# Binding a Bacillaceae dehydratase with a minibinder

The target was a dehydratase from Bacillaceae.

Target sequence: MKNHLPEGLQKEIQLPPITKEQLSEYAEASTDLNPIHIDDQKAREFGLLGVIAHGMLTMAFMSKIFTPVLERGGMVQDFHARFKAKVFEGDSLTVKAMPSETDDVQISVFNQHQDEVATGYANIKCLSKGGD

Starting binder: MRLRVLAFKRPRRRGRPSLLIARDEGRFMALYRNREGTTWLLPITEEEARRLLESGEASRETLVEIVERQARRAGVPVKAEIDEDGYLRVEEL

Co-folded model of the target and the binder:
């Protein structure tokens, strides 16, 4: 198993609580207006505790761990996510990066209750600081 | 500090690529979901974000330019193309 992350990648980031505004902005931008993302009462009628984020929105939140890579002029390829649990308005996600045997990085995402809500992996292309 | 999704171009058919444009503070980024559910995460300019949201060939040309630029900056030059079905194909040079 690899014992270090690609240079420049953060080991962990803490995201602020997800807002209903973020969910509604995504719903409007994507024109995915399924009420489970918009209306708490409708979400509860479908058996959810409240409105949930779209998967692609959660993936965008996860991507913030790569900000240092992007700032250095790099890019991320083969970014893949697997969603393991619903992500609700109000959740405060922690995104963690760890070494991976098969890819450049493995990602785990936890909510404020320490539940793993998503996993992922990615391959990164970025010049090292010493490789100008 | 709040990430905002500005646009999401859904695929016309299931399994085809999708494009999400987001802004985080002063940074724009594109998430381009390729075949098999993998995604490219690319830093982009505001102008590139606008061009990616156009229809047709201009959007495809812009994506290729961004990928090839970022690969060069990362030290791994590539040739990129978008095929007829919209899939991004990338070959290291």
């Amino acid at each position: 198993m690899k014992n270090h992350l690609p240079e420049g990648l953060q080991k962990e980031i803490q995201l602020p609580p997800i807002t209903k505004e973020q969910l509604s902005e995504y719903a409007e931008a994507s024109t995915d207006l399924n009420p489970i993302h918009i209306d708490d009462q409708k979400a509860r009628e479908f058996g959810l505790l409240g409105v949930i984020a779209h998967g692609m929105l959660t993936m965008a939140f996860m991507s913030k761990i790569f900000t240092p890579v992007l700032e250095r002029g790099g890019m991320v390829q083969d970014f893949h996510a697997r969603f393991k649990a619903k992500v609700f308005e109000g959740d405060s996600l922690t995104v963690k990066a760890m070494p991976s045997e098969t890819d450049d990085v493995q990602i785990s995402v936890f909510n404020q209750h320490q539940d793993e809500v998503a996993t992922g992996y990615a391959n990164i292309k970025c010049l090292s600081k010493g490789g100008d | 500090m709040r990430l905002r999704v500005l646009a999401f171009k859904r695929p016309r058919r299931r399994g085809r690529p999708s494009l999400l444009i987001a802004r985080d503070e002063g940074r724009f980024m594109a998430l381009y979901r390729n075949r098999e559910g993998t995604t490219w995460l690319l830093p982009i300019t505001e102008e590139e974000a606008r061009r990616l949201l156009e229809s047709g060939e201009a959007s495809r040309e812009t994506l290729v330019e961004i990928v090839e630029r970022q690969a060069r900056r990362a030290g791994v030059p590539v040739k990129a193309e978008i095929d007829e079905d919209g899939y991004l194909r990338v070959e290291e040079l």

All structures and outcomes here were computed, and none was tested by experiment.

## The paired strand and its surroundings

Round 1 changed binder Thr38 to Asn and Leu41 to Tyr. Both lay in the fourth strand, which paired with a target strand. Thr38 touched target Asp78, and Leu41 nestled among target Ser63, Phe66, Leu70 and Val76. The mutations yielded a looser predicted binder than the baseline, the best design so far. Asn38 hydrogen-bonded to Asp78, and Tyr41 kept the same neighbours. A bulky, polar ring may have suited this largely hydrophobic pocket poorly, though neither mutation was tested alone.

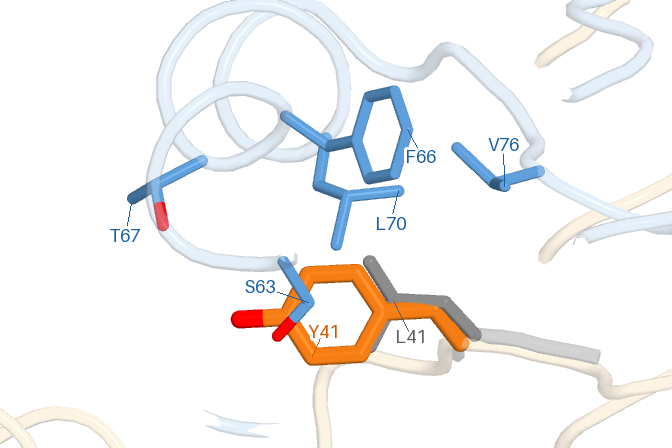
Leu41 to Tyr near target Ser63, Phe66, Leu70 and Val76, with the old side chain gray, the new one orange and target residues blue. These views use one predicted model apiece and draw its polar contacts as dashes; the discussion ignores those that don't recur across predictions.

Round 2 changed binder Trp40, which rested against target Gln77, to Thr. The variant performed on par with the baseline in the prediction and was not kept. Thr40 only grazed target Val76, so the large ring apparently contributed little.

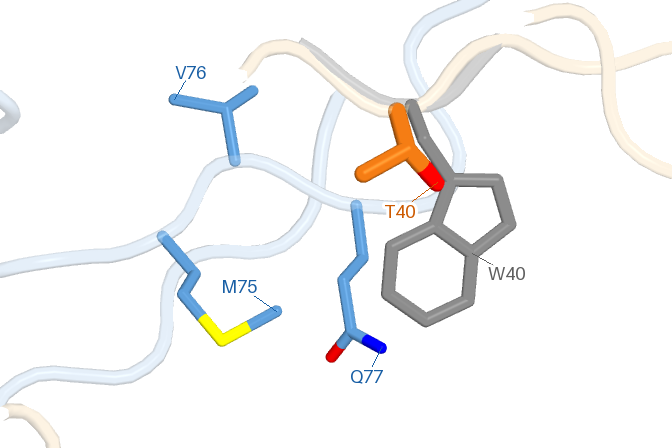
Trp40 to Thr beside target Met75, Val76 and Gln77.

Round 3 changed binder Leu42 to Arg and Glu92 to Lys. Leu42 brushed target Met75, while Glu92, in the sixth strand, had no lasting target contact. Far weaker binding was expected of this variant. It could not be placed reliably on the target, so contacts offered no explanation. The added positive charge or a disturbed binder fold may have been responsible.

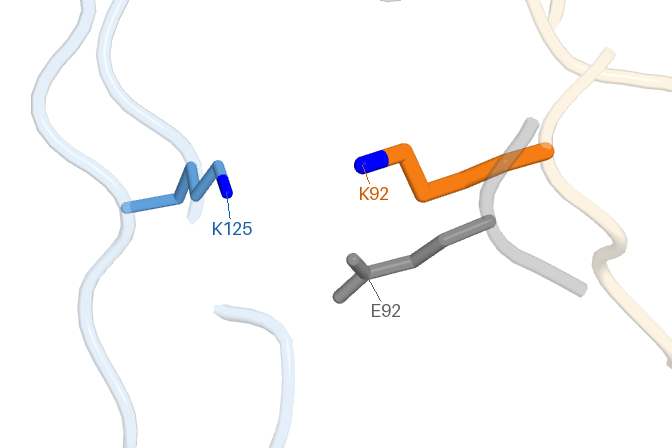
Glu92 to Lys, shown with target Lys125.

Round 4 changed binder Gly37 to Asn, in the loop before the paired strand, where it lightly touched target Phe79 and His80. This yielded a tighter predicted binder, which became the baseline. Asn37 touched the same residues just as lightly, but binder Leu41 gained contact with target Phe79, and binder Ala74 with target Gly74. Replacing flexible glycine may have steadied the loop.

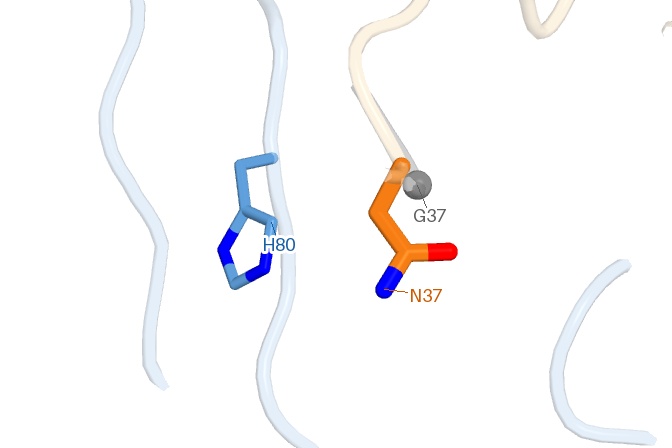
Gly37 to Asn near target His80.

## The helical face and the neighbouring loop

Round 5 changed binder Arg4 to Ile and Asn37 to Ile. Arg4, in the first strand, formed a salt bridge with target Glu25, and Asn37 skimmed target Phe79 and His80. The variant performed worse than the baseline in the prediction. Ile37 settled against His80, but Ile4 hardly reached Glu25. Losing the charge pair was a plausible cause, although the branched residue in the loop could also have mattered.

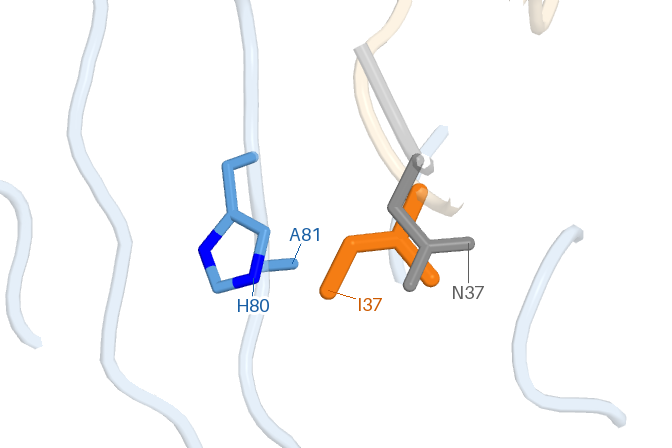
Asn37 to Ile near target His80 and Ala81.

Round 6 changed binder Phe8, a first-strand residue lying against target Ser30 and Met56, to Tyr. Binding was expected to match the baseline, which stayed. Tyr8 kept both contacts, reached target Tyr26 and made a backbone hydrogen bond with target Ala29. The site seemed to accept a hydroxyl without rewarding it.

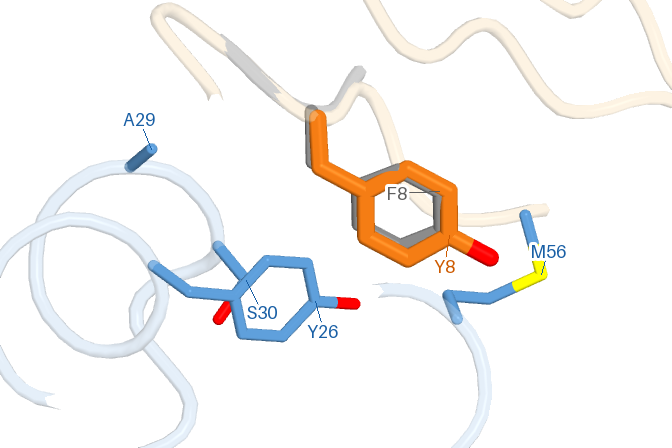
Phe8 to Tyr among target Tyr26, Ala29, Ser30 and Met56.

Round 7 changed binder Leu20 to Phe and Leu31 to Val, in the second and third strands. Leu20 touched target Met56, and Leu31 covered target Met59 and Ala60. The pair yielded a far looser predicted binder. Phe20 spread onto target Tyr26 and Ala60, while Val31 lost both partners and only brushed Met56. Crowding at one position, a gap at the other, or both could have spoiled the hydrophobic fit.

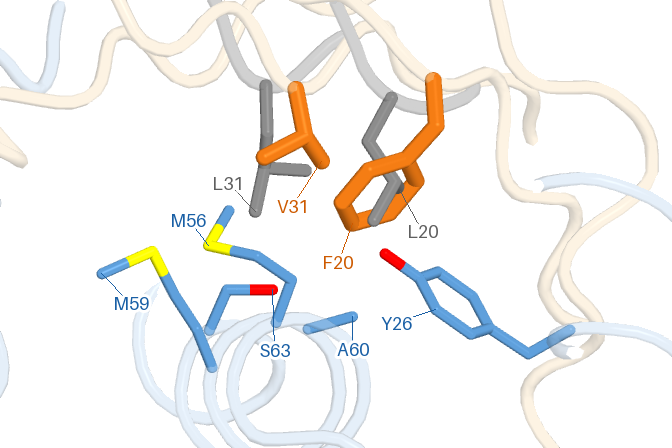
Leu20 to Phe and Leu31 to Val facing target Tyr26, Met56, Met59 and Ala60.

Round 8 changed binder Asn37, still in light contact with target Phe79 and His80, to His. The variant's modelled performance equalled the baseline's, and Asn was retained. His37 leaned against His80 without evident benefit, consistent with the earlier gain coming from the replacement of glycine.

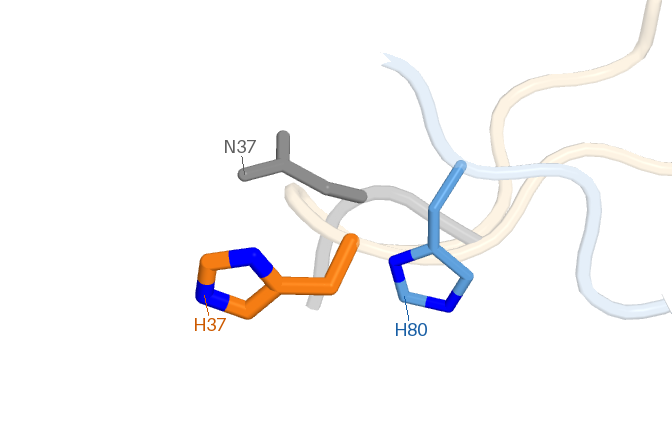
Asn37 to His beside target His80.

## The rim and the hydrophobic centre

Round 9 changed binder Pro43 to Val and Ala74 to Tyr. Pro43 touched target Leu70. Ala74, in the second helix, touched target Gly74 and Lys125 and made backbone hydrogen bonds with target Gly73 and Leu127. The variant was expected to bind more weakly than the baseline. Val43 still met Leu70, but Tyr74 lost those hydrogen bonds and lay against target Arg72, Gly73 and Ser128, while binder Leu31 lost target Met59 and Ala60. The ring may have prevented a close approach, though its effect was not isolated.

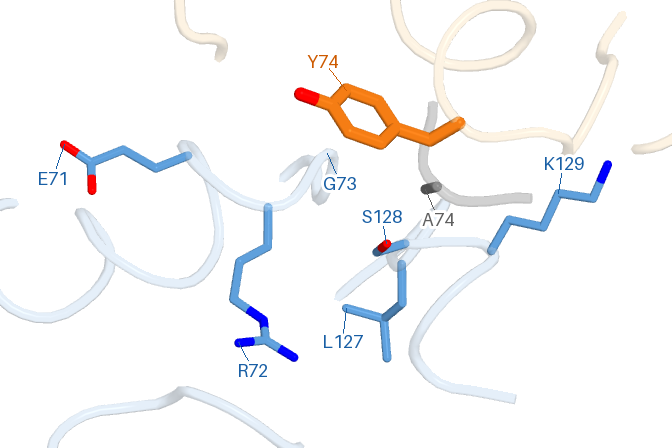
Ala74 to Tyr near target Arg72, Gly73, Leu127 and Ser128, with the old binder laid onto the new pose.

Round 10 changed binder Leu31 to Phe and Gly75 to Ala. Leu31 sat against target Met59 and Ala60, and Gly75, in a loop, grazed target Leu127. The mutations yielded a far looser predicted binder. No dependable arrangement of the complex emerged. Phe may have overfilled the space, or the loop may have needed a backbone shape favoured by glycine.

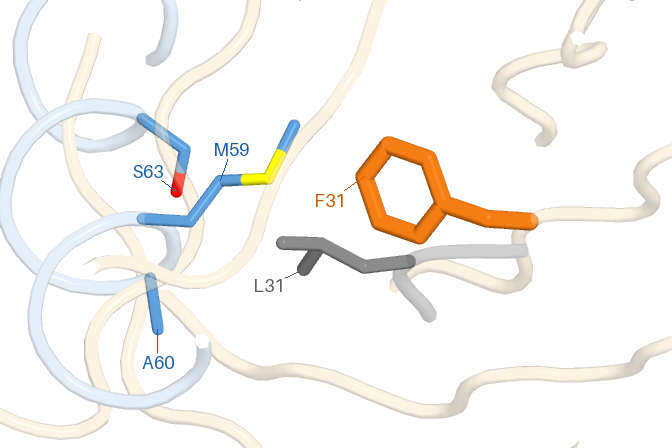
Leu31 to Phe near target Met59, Ala60 and Ser63, with the variant laid onto the earlier design's pose.

Round 11 changed binder Leu6 to Trp and Thr39 to Val. Leu6, in the first strand, brushed target Ala29. Thr39 touched target Met59 and Phe79 and made backbone hydrogen bonds with target Asp78 and Phe79. The variant outperformed the baseline in the prediction and replaced it. Trp6 made no lasting target contact, whereas Val39 kept the threonine's interactions and added target Met56. Swapping a hydroxyl for a methyl plausibly suited these nonpolar neighbours, but Trp6 could have helped indirectly.

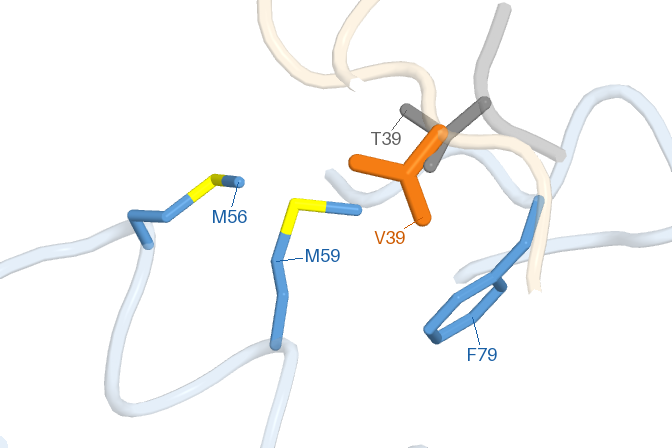
Thr39 to Val among target Met56, Met59 and Phe79.

## The first strand against the target helix

Round 12 changed binder Phe8, now resting on target Tyr26, Ala29 and Ser30, to Trp. Far weaker binding was expected than for the baseline. Trp8 kept all three contacts and added target Met56, so lost contacts did not explain the drop. The double ring may have been too large to fit without strain.

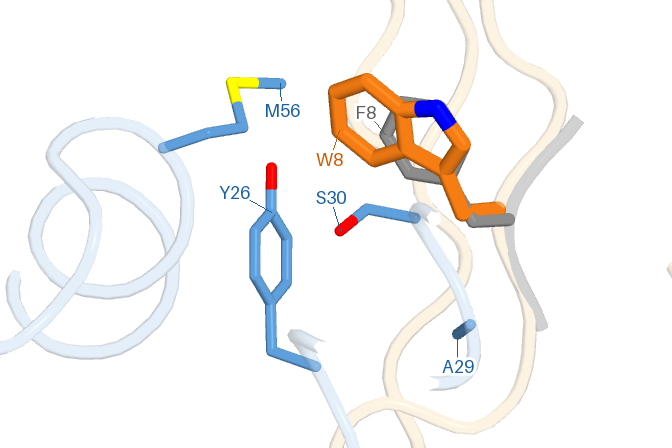
Phe8 to Trp among target Tyr26, Ala29, Ser30 and Met56.

Round 13 changed binder Arg2 to Pro and Phe8 to Val. Arg2, in the N-terminal loop, touched target Pro16, Thr19 and Gln22 and hydrogen-bonded to the backbone of target Pro17. Phe8 lay on target Tyr26, Ala29 and Ser30. The pair yielded a binder predicted to be equivalent to the baseline and was set aside. Val8 kept all three partners, while Pro2 merely grazed Gln22, suggesting that the arginine's contacts were dispensable.

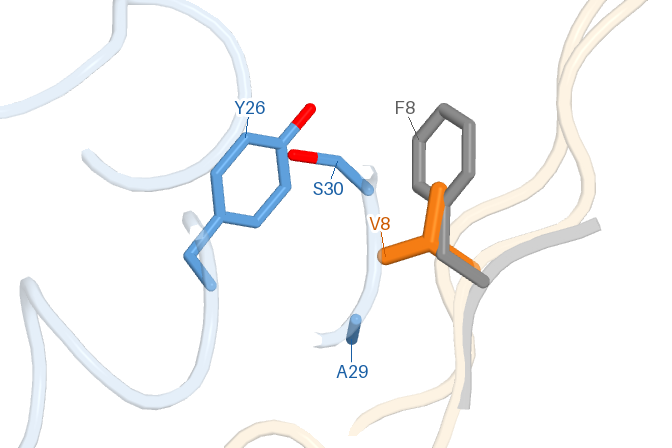
Phe8 to Val beside target Tyr26, Ala29 and Ser30.

## The Leu70 and Ala29 patches

Round 14 changed binder Leu41 to Phe and Pro43 to Phe. Leu41 sat among target Ser63, Phe66, Val76 and Phe79, and Pro43 met target Leu70. The variant performed far worse than the baseline in the prediction. Phe41 added Leu70 and Phe43 added target Thr67 and Glu71, but binder Asn37 lost backbone hydrogen bonds to target His80 and Ala81. The two rings may have levered the paired strand out of position.

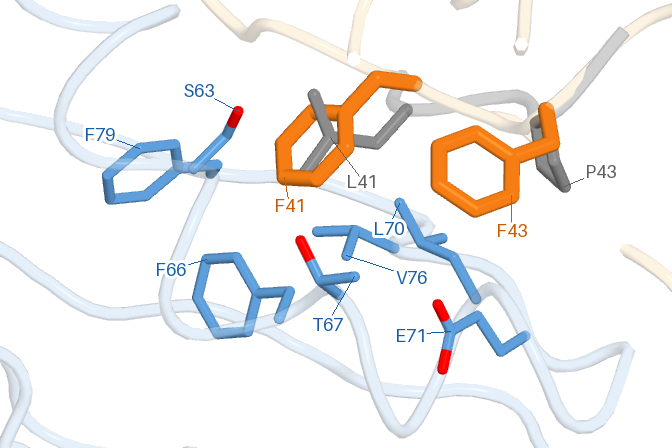
Leu41 to Phe and Pro43 to Phe near target Phe66, Thr67, Leu70, Glu71 and Val76.

Round 15 changed binder Phe8 to Val alone, at its contact with target Tyr26, Ala29 and Ser30. Binding was expected to be on par with the baseline, which was retained. Val8 preserved all three contacts, so a ring seemed unnecessary. This also suggested that Pro2 had been roughly neutral in round 13.

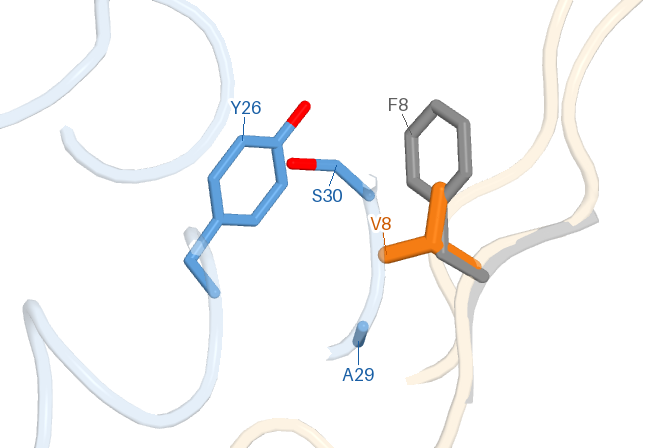
Phe8 to Val against target Tyr26, Ala29 and Ser30.

Round 16 changed binder Pro43, in contact with target Leu70, to Glu. This yielded a binder predicted to be equivalent to the baseline and was not adopted. Glu43 still touched Leu70, perhaps through its methylene groups while its charge faced water.

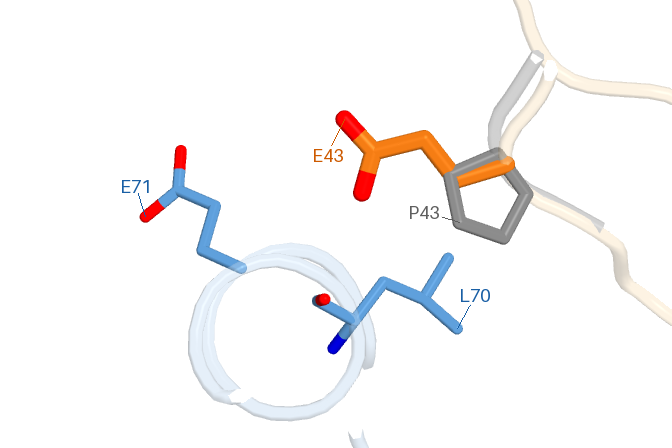
Pro43 to Glu near target Leu70 and Glu71.

## The interface as a whole

The best design came from round 11 and carried Leu6 to Trp, Gly37 to Asn and Thr39 to Val. Its interface was modelled with confidence, and it was predicted to bind far better than the starting binder.

Final binder: MRLRVWAFKRPRRRGRPSLLIARDEGRFMALYRNRENTVWLLPITEEEARRLLESGEASRETLVEIVERQARRAGVPVKAEIDEDGYLRVEEL

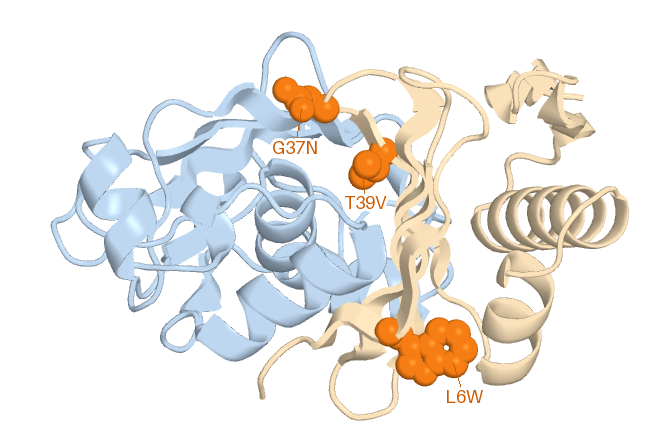
The final complex, with the target pale blue, the binder pale orange and side chains that differ from the start as orange spheres.

The predictions favoured a binder strand paired with target Val76, Asp78 and Phe79, preceded by Asn or His at binder position 37. Medium-sized aliphatic side chains covered the target's hydrophobic centre: Val39 against Met56, Met59 and Phe79, Leu41 against Phe66 and Val76, and Leu20 and Leu31 against Met56 and Ala60. At the rim, the favoured design kept binder Arg4 opposite target Glu25 and the small Ala74 beside target Gly73. Most of these preferences rested on paired mutations and remained tentative.

Binder position 8 accepted Phe, Tyr or Val, position 40 Trp or Thr, and position 43 Pro or Glu. The predictions argued against Trp at position 8 and, less certainly, against new rings at 20, 31, 41, 43 or 74, shortening Leu31, and combining Arg42 with Lys92. Larger side chains often touched more of this target while lowering predicted binding.